The target is a transposase zinc-ribbon domain-containing protein from Alphaproteobacteria, or possibly one domain of it. The site combines helical surfaces with neighbouring loops and a stretch near the N-terminus.

Target sequence: MSHEPYYAQPAYSARQDGASSKASGRSPSVGEMLESEEFCRGLLESARWPDGPVCMRCNAKGAASRLTTRPGLWTCKACRRCQYSVTSGTQLHRSRLPVSAWVKLFYATQIRNQNLTASQVSRRFSVAYLTAKSMLRRIDALKREMPEMADRLERSLRDLAASNARN

The binder is a 116-residue nanobody that starts without a reliable pose on the target.

Starting sequence: EVQLVESGGGLVQPGRSLTLSCAASGFTFGVPLMGWYRQAPGKQRELVAAILVSFTRYADSVKGRFTISRDNAKNSIYLQMNSLRPEDTALYYCAASNLATGRTYWGQGTQVTVSS

Predicted starting complex, target first:
């Protein structure tokens, strides 16, 4: 009957608002897509909470409200005072780094299988060496300690890469 | 349960414009890949336009004439169709995919007919 498997979904394109972006609608690489903080936050949110946010304090489902003035922050209507983000309570907690940096490193190391040293991460992400070492350790800890979240993130990224490879 | 409701189809003359709307409800939280597909009689369903967050894609046959947009507050997407041609005549479907689970949902379709 219908012949529409998941990988047949359309590849998306990024349009930069500069004059050079009007050429042909070339599909962006996954790497270019991962420059979007909003997109990366959404990927991580869907990986952590496939059925919607779950309050980390009281475990309430369906009680989350998004703060319109603070992207990426949720409030729990059940707790009334709990504010959290997709990284709250994870190994990525308390980082000043944008979510896109974490997703890019995850993609490079877990999907592209790049064996990046801390020096390479430091240069690539423009962070201090000790920060780069911490980033690598936290990605490994995320995989070890939250394997379902990591597996779903990996699936999303692999499906996205496969979709972009189609012509 | 996920429901996608298309609206805005109709009969229009060539060269005119039409706006399609798709409201999503019951959609699981996530990063939805949403879009419009169309199927003319006797032809395969084809992509018209897709949107993922702020990234868009268009079929070559509609580039420059159609614009997809999204209103997150209303969980809705829109297709602005300008400079309509008779070959745009088709049943237009809204679709939404959850990238984390791989599940895709389809609407019932709305008919667009472009003729004198």
């Amino acid at each position: 009957m219908s012949h529409e498997p998941y990988y047949a979904q359309p590849a998306y394109s990024a349009r930069q608002d500069g004059a050079s972006s009007k050429a042909s609608g070339r599909s962006p690489s996954v790497g270019e897509m991962l420059e979007s903080e909003e997109f990366c936050r959404g990927l991580l949110e869907s990986a952590r909470w496939p059925d919607g946010p779950v309050c980390m304090r009281c475990n309430a489902k369906g009680a989350a409200s998004r703060l319109t003035t603070r992207p990426g922050l949720w409030t729990c209507k059940a707790c009334r005072r709990c504010q959290y983000s997709v990284t709250s309570g994870t190994q990525l907690h308390r980082s000043r780094l944008p979510v896109s940096a974490w997703v890019k490193l995850f993609y490079a190391t877990q999907i592209r299988n790049q064996n990046l040293t801390a020096s390479q991460v430091s240069r690539r992400f423009s962070v201090a060496y000790l920060t780069a070492k911490s980033m690598l350790r936290r990605i490994d800890a995320l995989k070890r300690e939250m394997p379902e979240m990591a597996d779903r993130l990996e699936r999303s990224l692999r499906d996205l890469a496969a979709s972009n490879a189609r012509n | 349960e996920v429901q996608l409701v298309e609206s805005g189809g109709g009969l229009v003359q060539p060269g005119r414009s039409l706006t399609l709307s798709c409201a999503a409800s019951g959609f699981t939280f996530g990063v939805p890949l949403m879009g419009w597909y169309r199927q003319a009689p006797g032809k395969q369903r084809e992509l018209v336009a897709a949107i993922l967050v702020s990234f868009t894609r268009y079929a070559d046959s509609v580039k420059g004439r159609f614009t997809i947009s999204r209103d997150n507050a209303k969980n809705s997407i829109y297709l602005q169709m300008n400079s309509l041609r008779p070959e745009d005549t088709a049943l237009y479907y809204c679709a939404a995919s959850n990238l984390a689970t791989g599940r895709t949902y389809w609407g019932q379709g709305t008919q667009v007919t472009v003729s004198s």

Numbering runs sequentially along each chain, with no antibody scheme. All structures and outcomes here are computed, and none is measured.

## S54P+G102R

If the starting design acquires S54P+G102R, which way does binding move?

Prediction: Upward, most likely. The nanobody now takes a defined pose. P54, in CDR2, rests against target S36, while R102, in CDR3, forms a salt bridge with target D159 and lies against target R155 despite their like charges. Proline may stiffen its loop and arginine may supply an anchor, but neither can be credited alone. This variant becomes the running best.

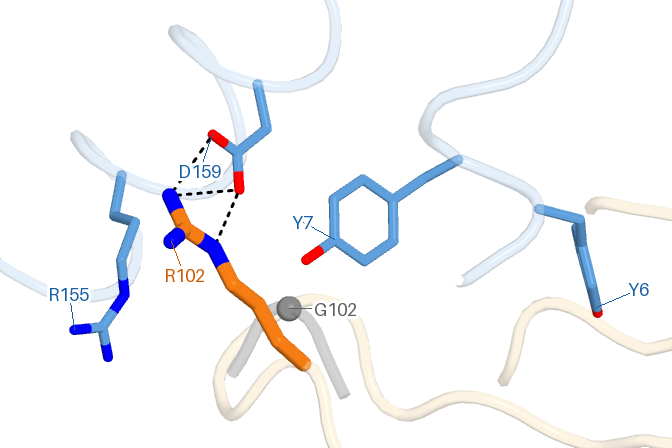
G102R beside target Y6, Y7, R155 and D159, with the old side chain gray, the new one orange and target residues blue. Here and below, any dashes link polar atoms that lie close in one sampled model; the discussion ignores those that don't recur across predictions.

## F55Y

Does F55Y damage binding to the target?

Prediction: It does; binding suffers. In CDR2, F55 sits among target S13, A14, P28, M33, S36 and F39. Tyrosine adds hydrogen bonds to the backbone of target E32 and M33 but loses S13 and A14, and the pose shifts, bringing binder F29 onto target D51 and G52. Accommodating a hydroxyl in this largely nonpolar pocket may cost more than the bonds repay.

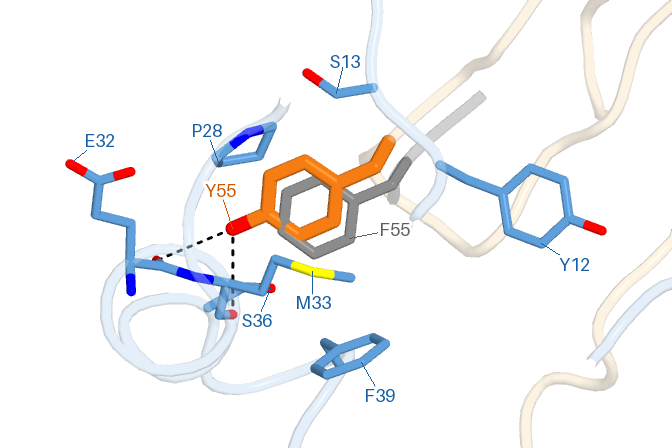
F55Y with target Y12, S13, P28, E32, M33, S36 and F39.

## V53H

So if we introduce V53H, does binding go down?

Prediction: No, it holds steady. Histidine keeps this CDR2 position's contact with target E38 and adds a hydrogen bond to it. Binder L52 and R57 gain target Y12 and A11 respectively, while binder P54 loses target S36. The new bond may merely replace one to water. The running best keeps valine.

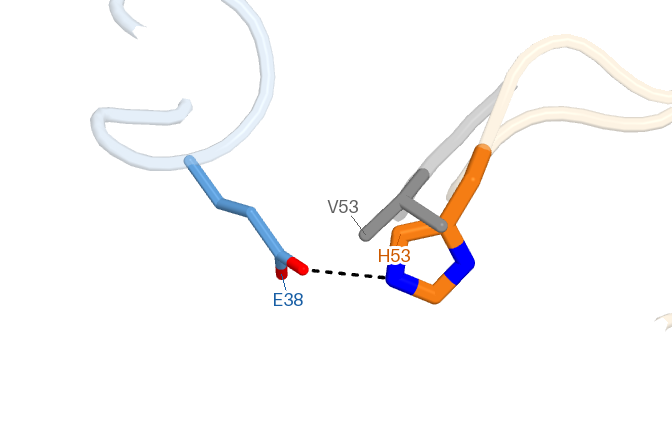
V53H beside target E38.

## R57W+A100I

Is R57W+A100I a better binder, a worse binder, or equivalent?

Prediction: A far worse binder. Before the change, R57 in CDR2 lies on target P10 and Y12, and A100 in CDR3 touches target S46 and R152, its backbone hydrogen-bonding to target R155. Afterwards no reliable pose remains. Both replacements add bulk, so crowding is plausible at either position.

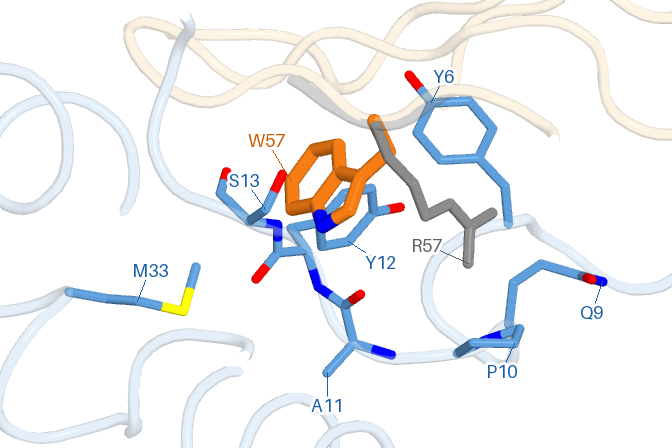
R57W laid onto the earlier design's pose, with target residues including P10, A11 and Y12.

## L33Y+F55L

Does L33Y+F55L favour or disfavour binding?

Prediction: It strongly disfavours binding. In the running best, L33 of CDR1 leans on target Y12 and binder F55 fills its pocket. With a larger side chain at 33 and a smaller one at 55, the nanobody has no convincing placement. This pair alone cannot tell us which is responsible.

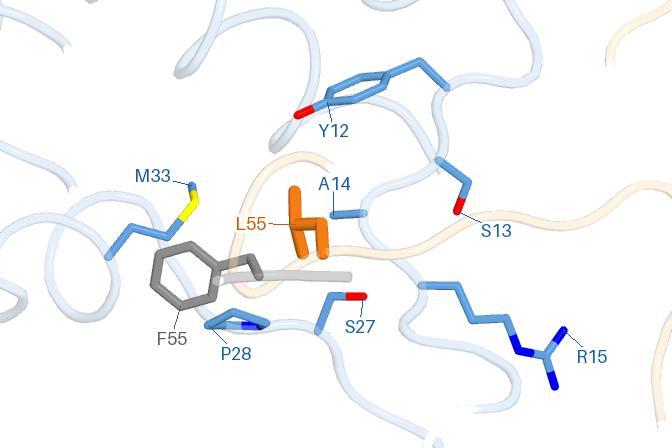
F55L with target residues including Y12, P28 and M33.

## L33V+R102Y

Suppose the running best acquires L33V+R102Y: where does binding go?

Prediction: Sharply downward, most likely. No dependable pose survives. Valine shortens the side chain that reaches target Y12, and tyrosine cannot form arginine's salt bridge with target D159. The lost charge is a reasonable suspect, though the two effects are not separated.

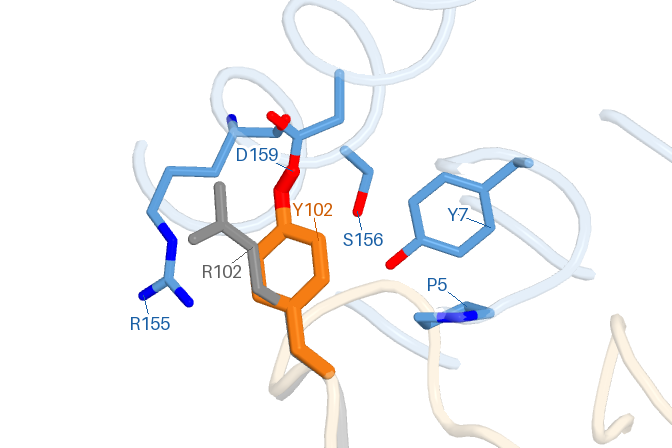
R102Y with target P5, Y7, R155, S156 and D159.

## F55L

Does F55L on its own damage binding?

Prediction: It does; binding suffers badly. This replacement is enough to abolish the defined pose, so it could also account for the result of L33Y+F55L. Leucine is hydrophobic too, which suggests that the pocket around target M33 and F39 needs the reach and flat face of a phenyl ring.

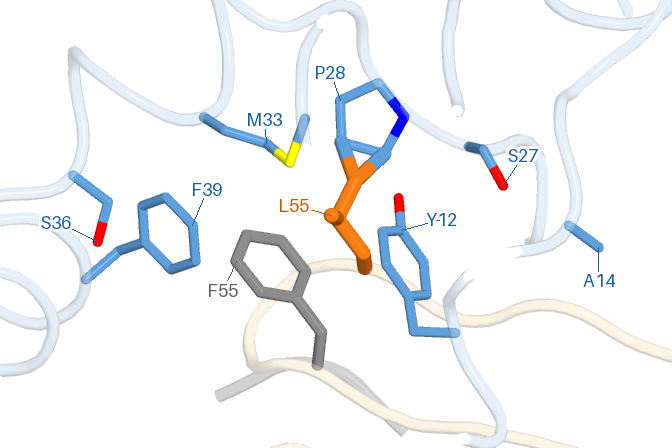
F55L with target residues including P28, M33, S36 and F39.

## L33M

If we introduce L33M, does binding drop?

Prediction: No, it holds steady. Methionine gives up leucine's contact with target Y12 and finds no lasting partner, but the pose shifts and binder F29 gains target E45 and P53. Either those gains compensate or the Y12 contact matters little. Leucine stays.

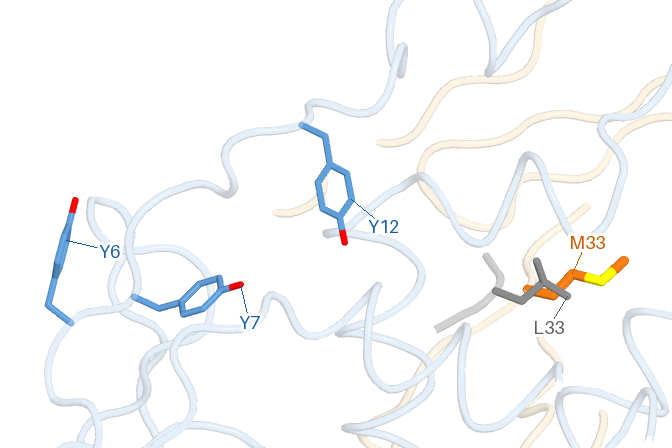
L33M with target Y6, Y7 and Y12.

## S97I

How does S97I rate: better, worse, or equivalent?

Prediction: Equivalent. S97, in CDR3, only grazes target P5, whereas isoleucine settles against target Y6. A nonpolar side chain suits an aromatic neighbour, yet the contact brings no clear gain, and the replacement is not carried forward.

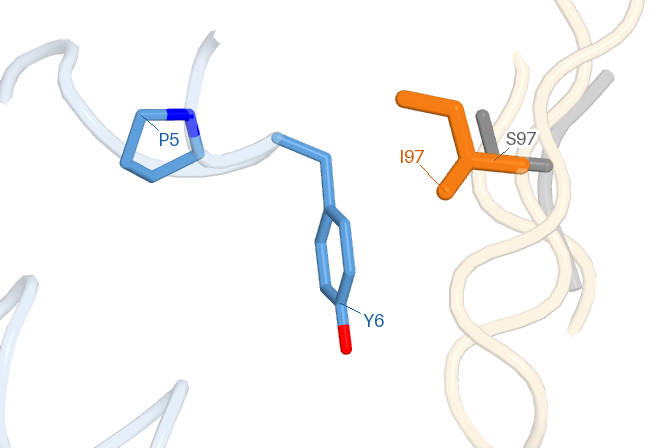
S97I beside target P5 and Y6.

## L33P

Is binding favoured or disfavoured by L33P?

Prediction: It is disfavoured. Proline trades target Y12 for Y6 and Y7, the pose shifts, and binder V31 loses target G42. Since methionine gives up Y12 without penalty, the likelier cause is proline's restriction of the CDR1 backbone.

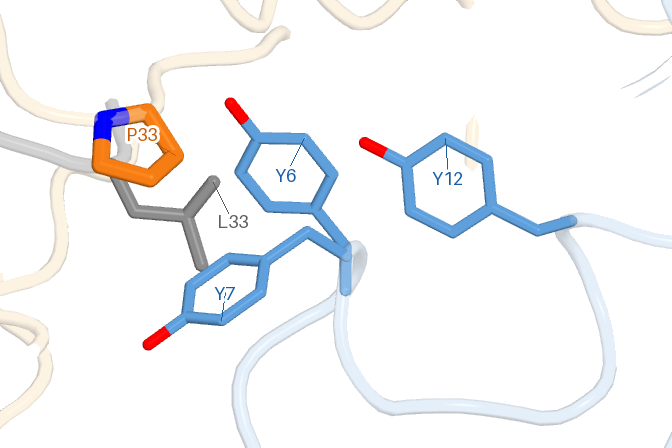
L33P with target Y6, Y7 and Y12.

## P32L

If the running best takes on P32L, which way does binding move?

Prediction: Upward, most likely. P32, in CDR1, has no consistent partner, while leucine reaches G42 and L43 on a target helix. Glycine's lack of a side chain plausibly leaves room for it. As the pose shifts, binder F27 gains target D51 and G52, and binder F29 gains target E45.

In exchange, binder V31 leaves target G42, binder A100 leaves target R152, and binder N98 loses its hydrogen bond to the backbone of target P50. The new packing, perhaps helped by a freer loop, seems to outweigh these losses. This variant becomes the running best.

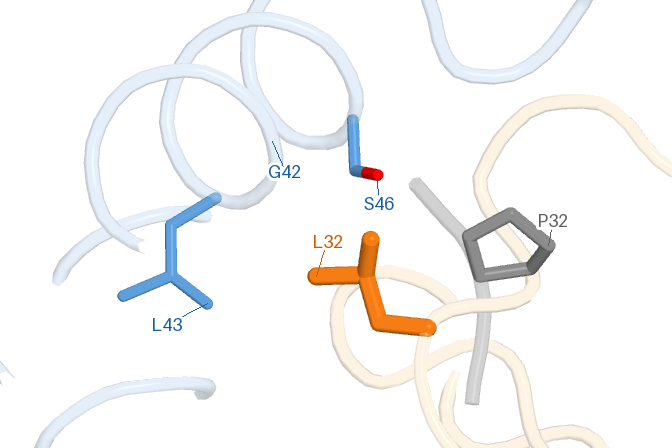
P32L with target G42, L43 and S46.

## F55L+S97R

Does F55L+S97R damage binding in this new background?

Prediction: It does; binding suffers. In a shifted pose, leucine keeps target M33 and picks up A8 but loses S36 and F39. Binder R97, where serine only brushed target Y6, forms a salt bridge with target E4. Given the earlier result for F55L alone, the missing ring is the probable cause.

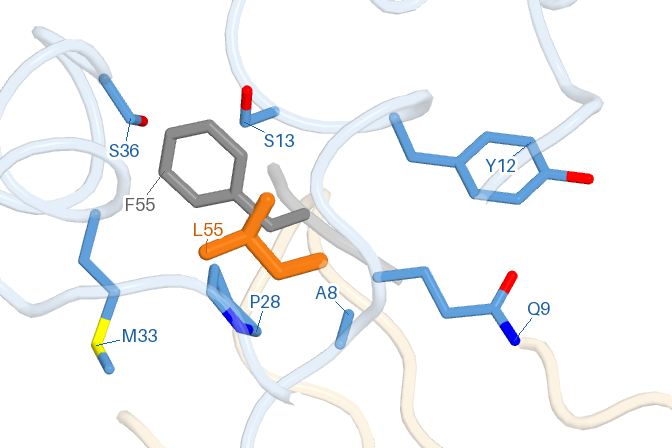
F55L with target residues including A8, M33 and S36.

## V53G

So if we introduce V53G, does binding go down?

Prediction: No, it goes up. Valine's contact with target E38 disappears, and glycine just skims target F39, so the contacts do not explain the gain. Glycine may allow a backbone turn next to binder P54 that valine and histidine adopt less easily. The running best now includes G53.

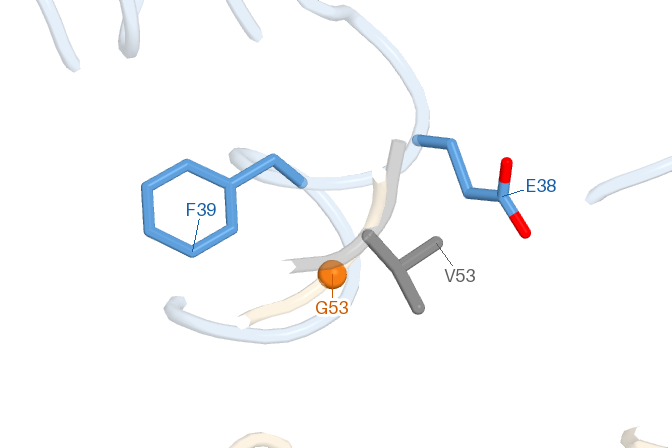
V53G beside target E38 and F39.

## R57F

Does R57F make a better binder, a worse one, or an equivalent one?

Prediction: A worse binder. Arginine stretches along target P10, A11 and Y12, whereas phenylalanine scarcely reaches target M33. The pose shifts: binder V31 gains target G42 and a backbone hydrogen bond to target S46, but binder L32 loses G42 and binder F27 loses target D51 and G52. A long, flexible side chain appears to follow this target loop better than a rigid ring.

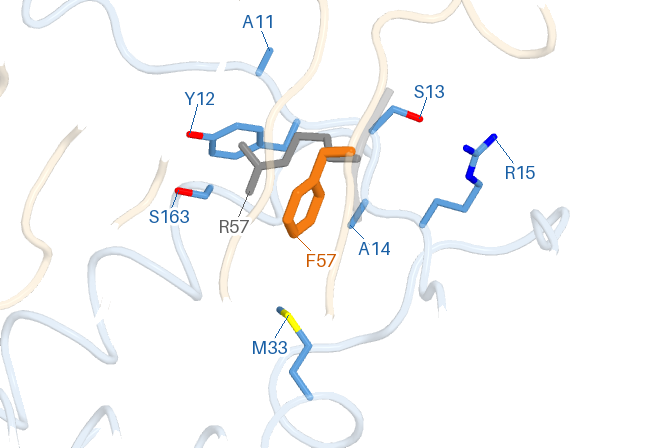
R57F with target residues including A11, Y12 and M33.

## P54Y+R102D

Does P54Y+R102D favour or disfavour binding?

Prediction: It strongly disfavours binding. The variant has no trustworthy pose. Tyrosine replaces the compact proline that by now rests on target F39, and aspartate turns an attraction to target D159 into a possible repulsion. Nearby target R155 might welcome a negative charge, but no rescue appears. Either replacement could be responsible.

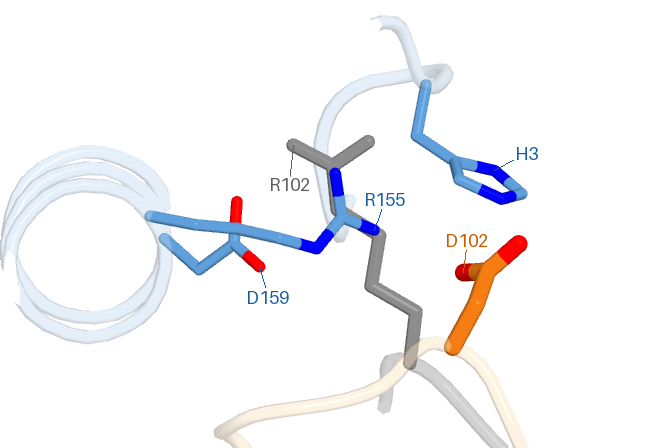
R102D with target H3, R155 and D159.

## What the target wants

The overall best design carries P32L+V53G+S54P+G102R. It is predicted to be far better than the start, with moderate confidence in its interface.

Final sequence: EVQLVESGGGLVQPGRSLTLSCAASGFTFGVLLMGWYRQAPGKQRELVAAILGPFTRYADSVKGRFTISRDNAKNSIYLQMNSLRPEDTALYYCAASNLATRRTYWGQGTQVTVSS

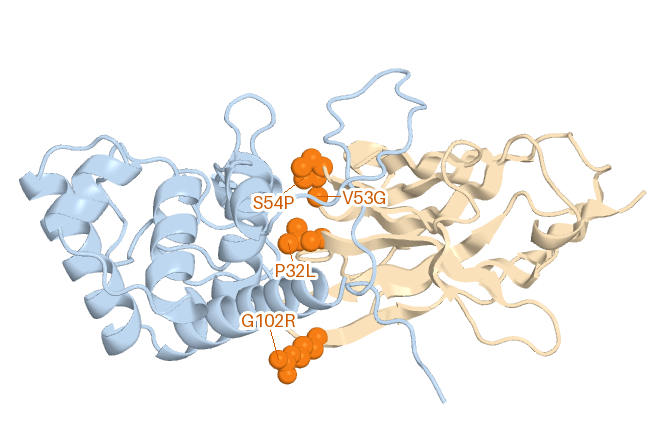
The whole final complex, with the target pale blue, the binder pale orange and side chains that differ from the start as orange spheres.

In CDR2, the predictions favour phenylalanine at 55 against target M33, S36 and F39, glycine at 53, and arginine at 57 along target P10 to Y12. In CDR1, they favour leucine at 32 on target G42 and L43, with binder F27 and F29 covering the target loop from W49 to P53. Binder P54 and R102 are supported as a pair, the arginine bridging to target D159. Binder L33, Y37 and L99 gather around target Y6, and the CDR3 backbone hydrogen-bonds to target R155 and S156.

The predictions argue against leucine or tyrosine at 55, proline at 33 and a ring at 57, and less directly against removing the positive charge at 102. They reward fit at this site more consistently than an extra hydrogen bond.